# Tuning a nanobody against a CBS domain-containing protein

The starting design is a nanobody that rests all three of its binding loops on a CBS domain-containing protein from Gammaproteobacteria, covering a strand, one face of a helix and nearby loops. All structures and outcomes here are computed predictions, not laboratory measurements.

Target sequence: MSKGTIKTVKDVMNQNFCRVDGLLTVEDAVTLMQRSNARVLIVNKRDEQDEYGILLLSDIAKKVLAKNLSPERVNIYEIMSKPALCIRSQMQIRFCARLFNKFGLAVAPVVDKEDDIIGVINYDDLVLSGLPNL

Starting nanobody: EVQLVESGGGLVQPGRSLTLSCAASGFTISNESMGWYRQAPGKQRELVALINIVRTEYADSVKGRFTISRDNAKNSIYLQMNSLRPEDTALYYCAKLIGIVRSFDKVKPDYWGQGTQVTVSS

Predicted complex (target, then binder):
Amino acid sequence: MSKGTIKTVKDVMNQNFCRVDGLLTVEDAVTLMQRSNARVLIVNKRDEQDEYGILLLSDIAKKVLAKNLSPERVNIYEIMSKPALCIRSQMQIRFCARLFNKFGLAVAPVVDKEDDIIGVINYDDLVLSGLPNL
Amino acid sequence: EVQLVESGGGLVQPGRSLTLSCAASGFTISNESMGWYRQAPGKQRELVALINIVRTEYADSVKGRFTISRDNAKNSIYLQMNSLRPEDTALYYCAKLIGIVRSFDKVKPDYWGQGTQVTVSS
Repeated sequence: MSKGTIKTVKDVMNQNFCRVDGLLTVEDAVTLMQRSNARVLIVNKRDEQDEYGILLLSDIAKKVLAKNLSPERVNIYEIMSKPALCIRSQMQIRFCARLFNKFGLAVAPVVDKEDDIIGVINYDDLVLSGLPNL
Repeated sequence: EVQLVESGGGLVQPGRSLTLSCAASGFTISNESMGWYRQAPGKQRELVALINIVRTEYADSVKGRFTISRDNAKNSIYLQMNSLRPEDTALYYCAKLIGIVRSFDKVKPDYWGQGTQVTVSS
């Protein structure tokens, strides 16, 4: 019996992301994701007073593919979500699932105490790694 | 821990070639942006070349003469330096860069090695 096990976002998060500059094109982003395990791009802050952005495959599908735009002519900053809603690494996974449901998220960046990106969390992580043995 | 160990430096005559190597440990280079910097005596460290999953790019002063490459199996990057000139004399550093960026002038290093000396005698 695994009752009383506490799992945090850090326990189940994944590393399938890259940090990138917002001036990359969508063509660059697709190439990067085809050649790596990254499936989420975290867009760098431009300065210390800025916020992270996030780019999902669904953003590309909805905002470029569906609209028949040329990937080489669209910069990722034009289609990203900013600010990204970041999750603290120590949050219990049940609260993370509630936030995802409440705000309609499918994936979020995970940050440490210094606001540095240390992972990403999605529904696969929450359900397939997190839910067993709760 | 992140470590970058450069090798392959030495004394060469102008017009000759040299290959620098950088072995990385503590992280996997495959998703990373990596680069070569150099620092001539009395000057600031400057980016010479970068490589990431999307592209390679070079400083104007070395375009056509230097080639950066990557071997993910060996977790290493290389700098092939051809047609060396006395002004290429510098301490060359391997660097792990912060994220993948489009613009050469916005590249920021995260970690670097101890460097390897290249001297081109005139």

Residues are numbered sequentially along each chain, not by an antibody scheme. In the binder's CDR3 loop, Ile100 forms backbone-to-backbone hydrogen bonds with target Arg19 and Asp21 and lies against target Leu24 and Leu32. Beside it, Val101 touches target Asp21, while Arg102 meets target Leu23 and Leu24 and forms a salt bridge with target Asp28.

CDR2 faces the helix, with its Ile53 against target Leu32 and Arg35 and its Val54 against target Asp28 and Leu32. In CDR1, Asn31 touches target Cys18 and hydrogen-bonds to target Asn37.

## 1. Glutamate in place of Gly99

What happens when glutamate replaces the binder's Gly99, a CDR3 residue that only grazes target Arg19 and Asn44?

The variant is a far better predicted binder and becomes the running best. Glu99 lies along target Arg19, Val20 and Asp21 and hydrogen-bonds to Asn44. Elsewhere, binder Asn31 gains a hydrogen bond to the backbone of target Phe17, and binder Ile53 reaches target Ser36. Filling space that glycine leaves empty probably outweighs any repulsion from the nearby Asp21.

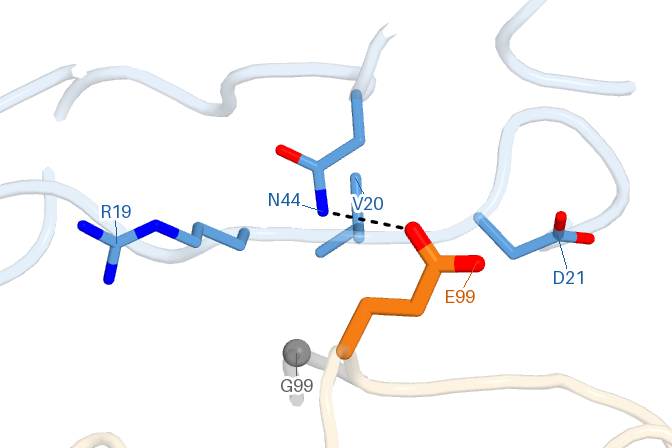
Glutamate (orange) in place of Gly99 (gray), with target Arg19, Val20, Asp21 and Asn44 in blue. Throughout, dashed lines are the polar contacts of just the one model drawn; the text goes by what most predictions agree on, which may be fewer bonds.

## 2. Leucine in place of Ile53

Binder Ile53 now touches Leu32, Arg35 and Ser36 at the end of the target's helix. How does its isomer, leucine, fare there?

The calculation strongly disfavors it, and isoleucine stays. The variant cannot be placed reliably on the target, so no contacts explain the loss. Since the two side chains match in size and are similarly hydrophobic, shape seems to matter here.

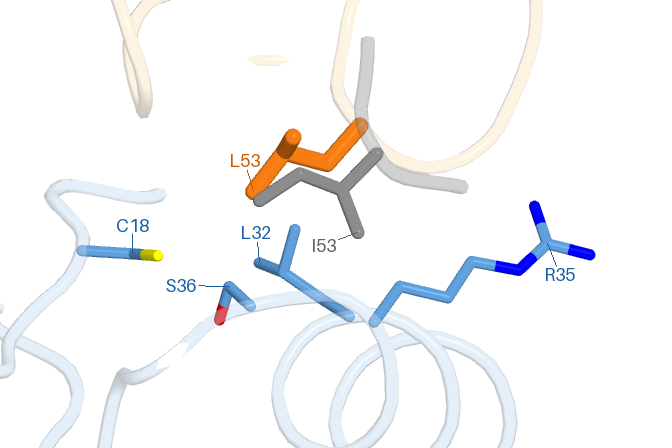
Leucine in place of Ile53, with target Cys18, Leu32, Arg35 and Ser36.

## 3. Proline in place of Ile53

What does proline do in place of the same isoleucine, against target Leu32, Arg35 and Ser36?

It is far superior by the score and is carried forward. Pro53 keeps the contacts with Leu32 and Ser36 but lets go of Arg35. Binder Asn31 adds a hydrogen bond to the backbone of target Gln15, and binder Ile100 meets target Cys18. The compact ring may fit the helix end in a way that helps the other loops settle.

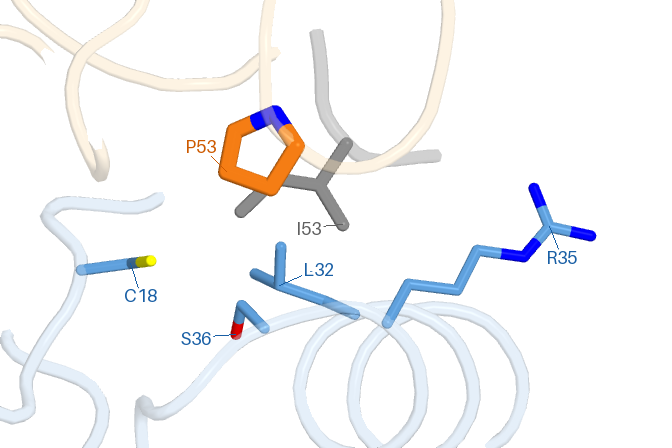
Proline in place of Ile53, beside target Cys18, Leu32, Arg35 and Ser36.

## 4. Leucine in place of Val54

Binder Val54 leans on target Leu32, and its backbone hydrogen-bonds to target Arg35. What comes of lengthening it to leucine?

The result is a better predicted binder and the new running best. Leu54 retains those interactions and also reaches target Asp28 and Thr31. The longer nonpolar side chain probably helps by covering more of the helix face.

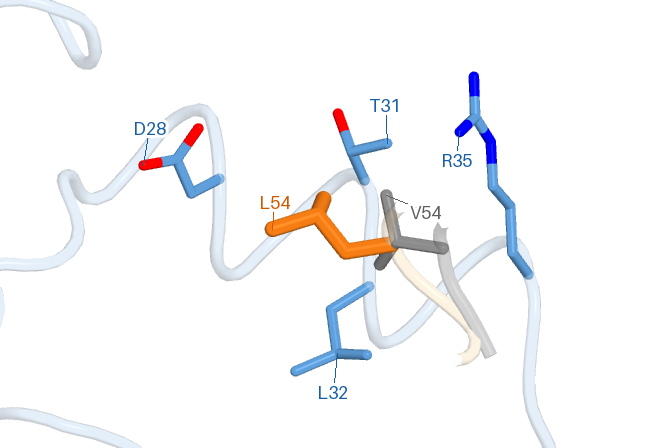
Leucine in place of Val54, with target Asp28, Thr31, Leu32 and Arg35.

## 5. Leucine in place of Ile98

How does leucine compare with the binder's Ile98, which just brushes target Arg19 and Asn44 from CDR3?

The two are about level by the score, so Ile98 remains. Leu98 hydrogen-bonds to target Asn44 through its backbone, an interaction that brings no evident advantage. The side chain itself appears to contribute little.

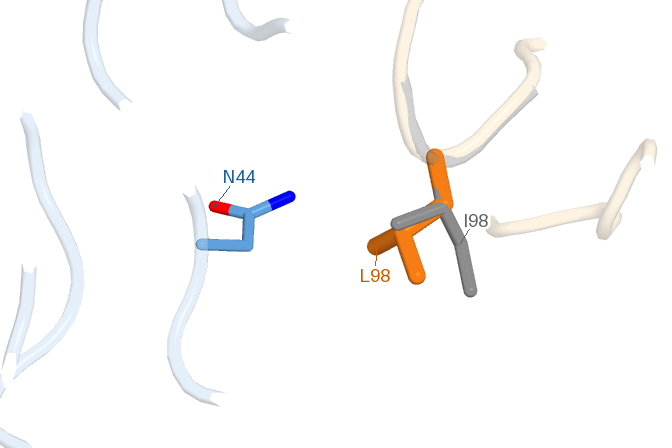
Leucine in place of Ile98, near target Asn44.

## 6. Phenylalanine in place of Ile100

Binder Ile100 sits among target Cys18, Val20 and Leu32, its backbone paired with those of Arg19 and Asp21. What is the effect of phenylalanine here?

This replacement gives a much poorer predicted binder and is dropped. Phe100 keeps the same partners, and the binder even gains contacts, from Asn31 to the backbone of target Asn37 and from Pro53 to target Arg35. The contacts therefore do not explain the result, though the bulky ring may strain a site that suits isoleucine.

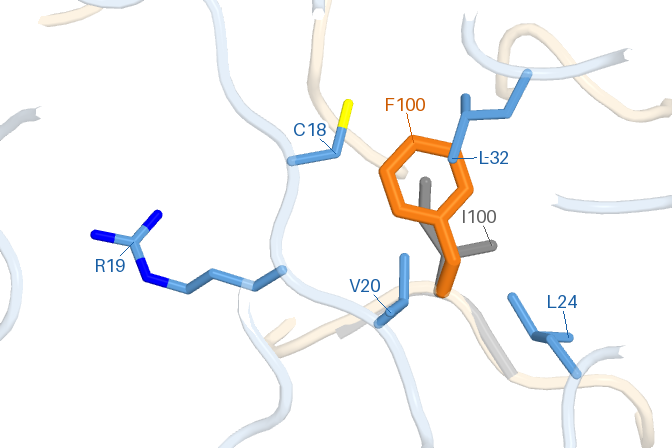
Phenylalanine in place of Ile100, among target Cys18, Arg19, Val20, Leu24 and Leu32.

## 7. Glutamate in place of Pro53

What follows when binder Pro53, resting on target Leu32 and Ser36, becomes glutamate?

By the score the variant is far inferior, and proline is retained. No dependable bound arrangement emerges. A flexible, charged side chain is plausibly a poor partner for the nonpolar Leu32, even with the target's positive Arg35 nearby.

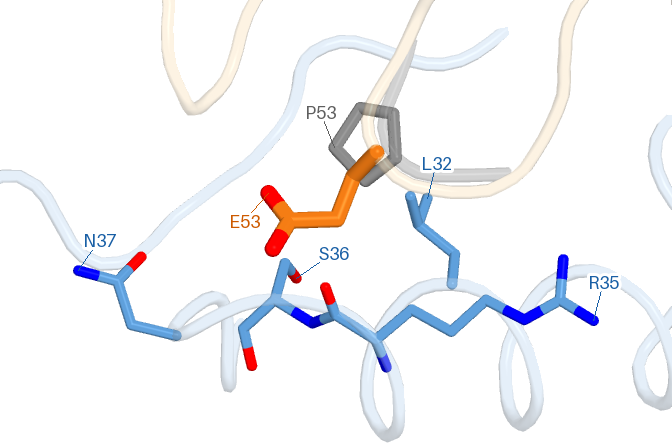
Glutamate in place of Pro53, laid onto the earlier design's pose, with target Leu32, Arg35, Ser36 and Asn37.

## 8. Aspartate in place of Glu99

In the running best, Glu99 lies along target Arg19, Val20 and Asp21, hydrogen-bonds to Asn44 and also forms a salt bridge with Arg46. How does the shorter aspartate do?

The calculation has no real preference, and Glu99 stays. Asp99 still touches Arg19 and Val20 and remains near the like-charged Asp21, but lacks the bonds to Asn44 and Arg46. Those polar links thus seem less important than covering the strand.

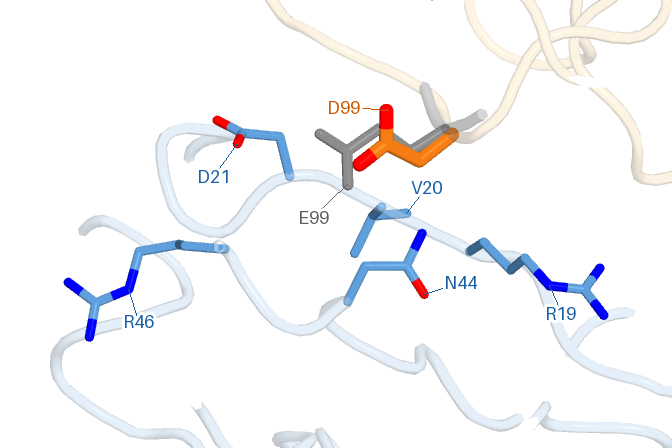
Aspartate in place of Glu99, with target Arg19, Val20, Asp21, Asn44 and Arg46.

## 9. Arginine in place of Ile98

What if binder Ile98, in only glancing contact with target Arg19 and Asn44, becomes a long, positive arginine?

Predicted binding is essentially unchanged, and the running best stands. Like leucine in round 5, Arg98 makes a backbone hydrogen bond to target Asn44. Similar results from such different side chains suggest a position at the margin of the interface.

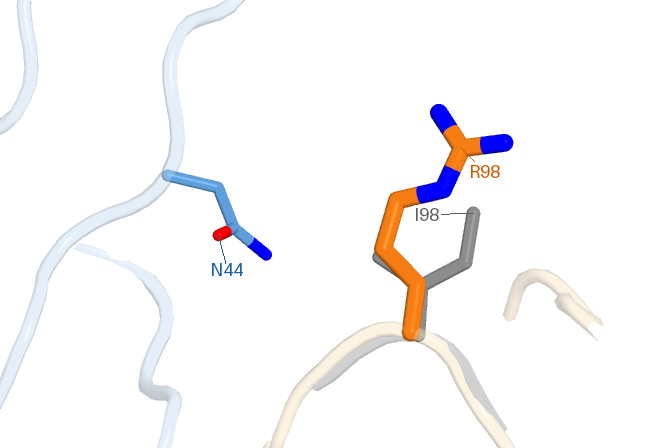
Arginine in place of Ile98, near target Asn44.

## 10. Proline in place of Ile100

How does proline fare in place of binder Ile100, which nestles against target Cys18, Val20 and Leu32 and pairs with the backbone of Arg19 and Asp21?

It is heavily disfavored by the calculation and is set aside. The complex has no trustworthy predicted geometry. Proline lacks a backbone amide hydrogen, so it probably disrupts the pairing while also giving up isoleucine's fit.

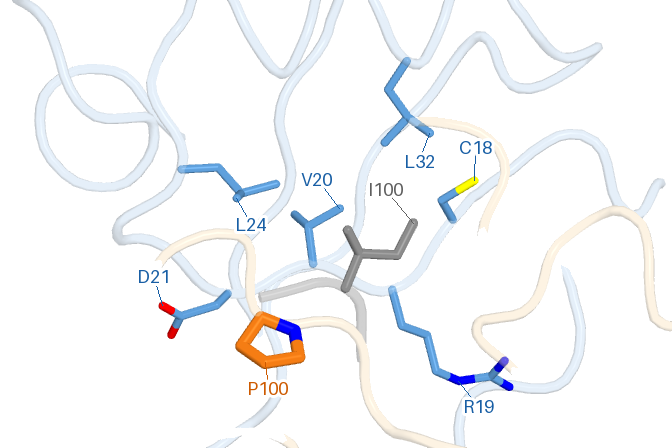
Proline in place of Ile100, overlaid on the earlier design's pose, with target Cys18, Arg19, Val20, Asp21, Leu24 and Leu32.

## 11. Serine in place of Lys106

Lys106, further along the binder's CDR3, has no lasting contact with the target. What does serine do there?

The variant is neither better nor poorer as a predicted binder, so lysine stays. Ser106 also has no steady partner on the target, which is presumably why the lost length and charge matter so little.

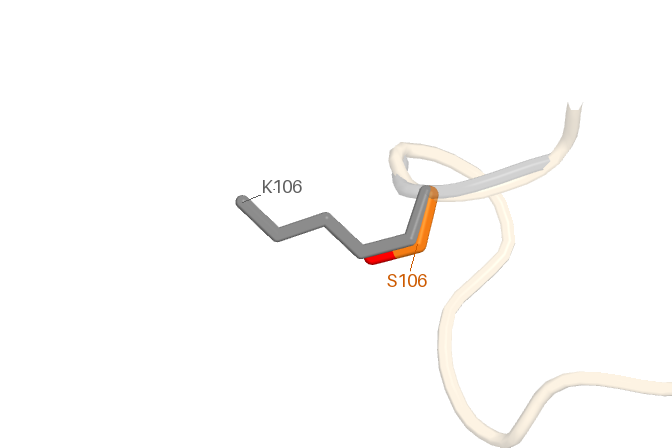
Serine in place of Lys106, with no target residue close enough to be drawn.

## 12. Asparagine in place of Pro53

What happens when asparagine, polar but uncharged, takes over from binder Pro53 beside target Leu32 and Ser36?

The design becomes a far poorer predicted binder, and the replacement is not kept. Its position on the target is uncertain. Read alongside round 7, this suggests that charge is not the whole problem, and that a polar chain substitutes badly for proline's nonpolar ring.

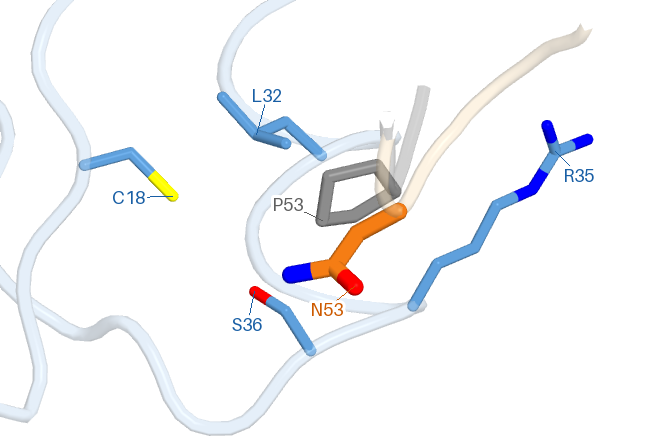
Asparagine in place of Pro53, laid onto the earlier design's pose, with target Cys18, Leu32, Arg35 and Ser36.

## 13. Tyrosine in place of Pro53

How does a large aromatic tyrosine compare with binder Pro53 at its contact with target Leu32 and Ser36?

By the score they are roughly equal, and the running best keeps proline. Tyr53 lies against target Arg35 and Ser36, with a hydrogen bond from its backbone to Arg35. Proline's backbone rigidity is apparently not essential: either ring may offer a firm surface to the helix end, though their partners differ.

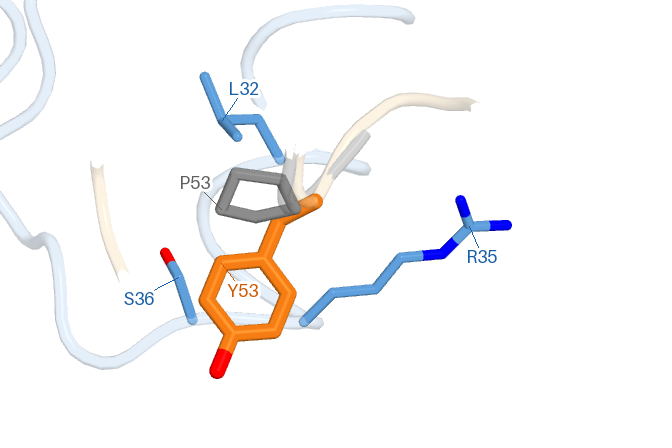
Tyrosine in place of Pro53, with target Leu32, Arg35 and Ser36.

## 14. Proline in place of Arg102

Binder Arg102 forms a salt bridge from CDR3 to target Asp28. What results from putting proline there?

The calculation treats the two about alike, and arginine remains. Pro102 loses the salt bridge but settles against Asp21, Leu23 and Leu24 in a target loop. The new packing may offset the loss, or the salt bridge may be worth little to begin with.

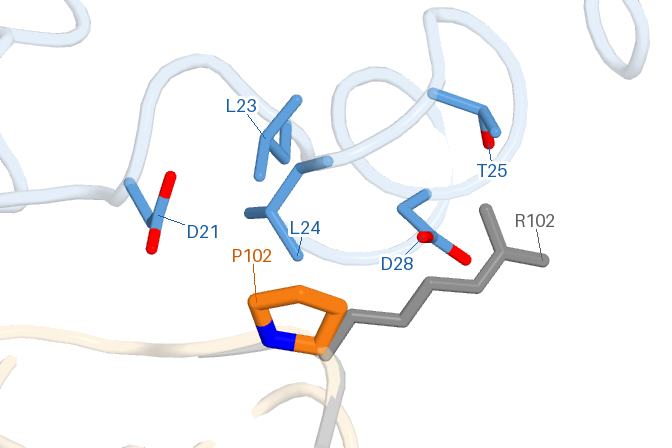
Proline in place of Arg102, with target Asp21, Leu23, Leu24, Thr25 and Asp28.

## 15. Threonine in place of Leu54

Binder Leu54 spans target Asp28, Thr31 and Leu32, with its backbone hydrogen-bonded to Arg35. How does threonine do in its place?

It is greatly inferior by the score, so leucine holds its position. No reliable complex is predicted. Threonine resembles the earlier valine in shape but carries a hydroxyl, so it probably sacrifices both reach and nonpolar contact with the helix.

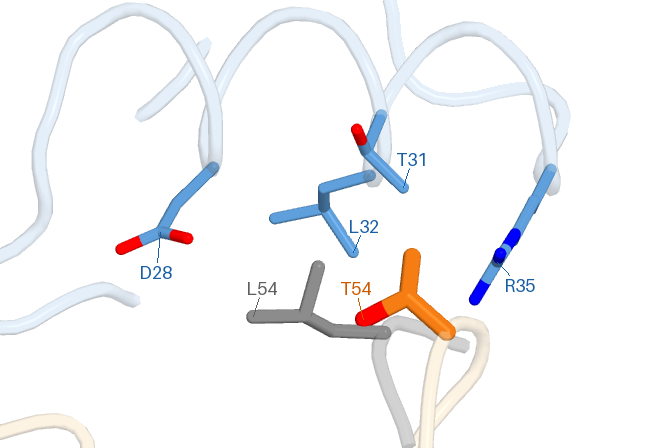
Threonine in place of Leu54, overlaid on the earlier design's pose, with target Asp28, Thr31, Leu32 and Arg35.

## 16. Histidine in place of Glu99

What does histidine do in place of binder Glu99, which covers target Arg19, Val20 and Asp21 and bonds with Asn44 and Arg46?

It makes a comparable predicted binder, leaving the running best as it is. His99 touches Arg19, Val20, Asp21 and Asn44, with neither the salt bridge nor the close approach of like charges. Glutamate, aspartate and histidine all contact Arg19 and Val20, which points to that packing as the likely source of the gain in round 1.

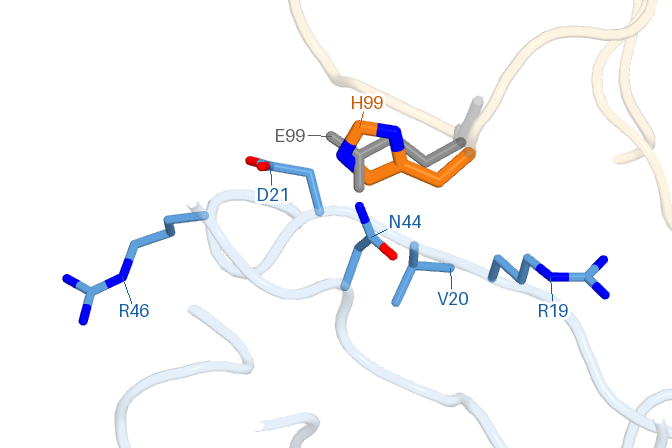
Histidine in place of Glu99, with target Arg19, Val20, Asp21, Asn44 and Arg46.

## 17. Glutamate in place of Ile100

Binder Ile100 meets target Cys18, Val20 and Leu32 with its side chain, and Arg19 and Asp21 with its backbone. What comes of glutamate here?

The calculation disfavors it by a wide margin, and isoleucine stays. The variant finds no convincing seat on the target. Glutamate could in principle keep the backbone pairing, so the likelier cost is forcing a charge into a hydrophobic patch.

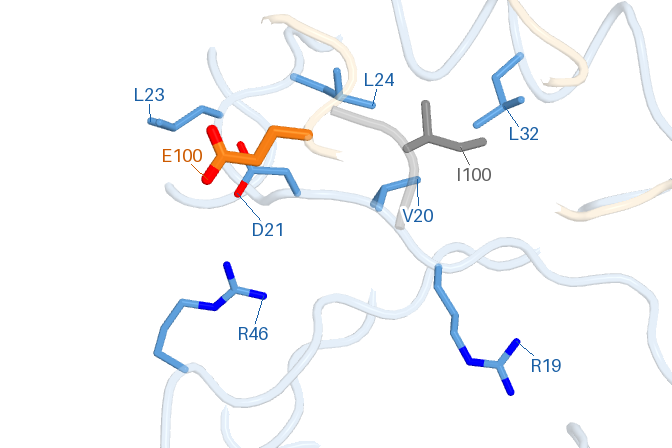
Glutamate in place of Ile100, laid onto the earlier design's pose, with target Arg19, Val20, Asp21, Leu23, Leu24, Leu32 and Arg46.

## 18. Glycine in place of Pro53

What if binder Pro53, against target Leu32 and Ser36, gives way to glycine?

A much poorer predicted binder results, and proline is kept. The modelled placement is too uncertain to read contacts from. Glycine probably fails to supply the packing surface that proline and tyrosine offer, and it may loosen the loop as well.

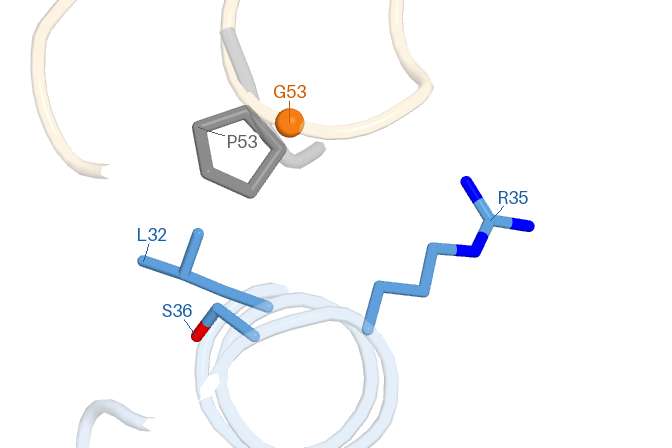
Glycine in place of Pro53, overlaid on the earlier design's pose, with target Leu32, Arg35 and Ser36.

## The overall best design

The best design carries glutamate in place of Gly99, proline in place of Ile53 and leucine in place of Val54. It is a far better predicted binder than the start, and its interface is modelled with confidence.

Final nanobody: EVQLVESGGGLVQPGRSLTLSCAASGFTISNESMGWYRQAPGKQRELVALINPLRTEYADSVKGRFTISRDNAKNSIYLQMNSLRPEDTALYYCAKLIEIVRSFDKVKPDYWGQGTQVTVSS

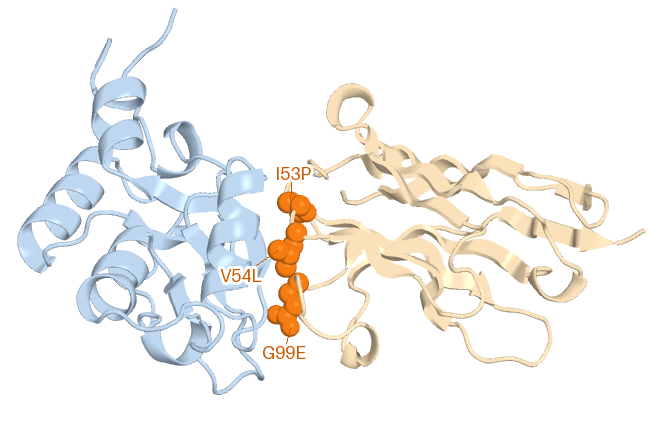
The whole final complex, with the target in pale blue, the binder in pale orange and the side chains that differ from the start as orange spheres.

## What this target wants from a binder

The predictions favor a CDR3 that pairs its backbone with target Arg19 and Asp21 and sets Ile100 among target Cys18, Val20 and Leu32. Phenylalanine, proline and glutamate are all strongly disfavored in place of that isoleucine. At binder position 99, they favor a side chain that covers target Arg19 and Val20: glutamate, aspartate and histidine serve about equally, while glycine is best avoided.

Against the target's helix, the calculation prefers a ring at binder position 53, either proline or tyrosine. Isoleucine trails well behind proline, leucine falls further still, and glutamate, asparagine and glycine are heavily disfavored. At binder position 54, it favors the nonpolar reach of leucine over valine, and by a large margin over threonine.

Binder Asn31 supports the final interface with hydrogen bonds, and binder Glu32 with a salt bridge to target Arg19, though neither is varied here. Binder positions 98, 102 and 106 tolerate the replacements tried. Across these variants, predicted binding appears to depend more on well-fitted packing at binder positions 53, 54, 99 and 100 than on the salt bridges to target Asp28 and Arg46.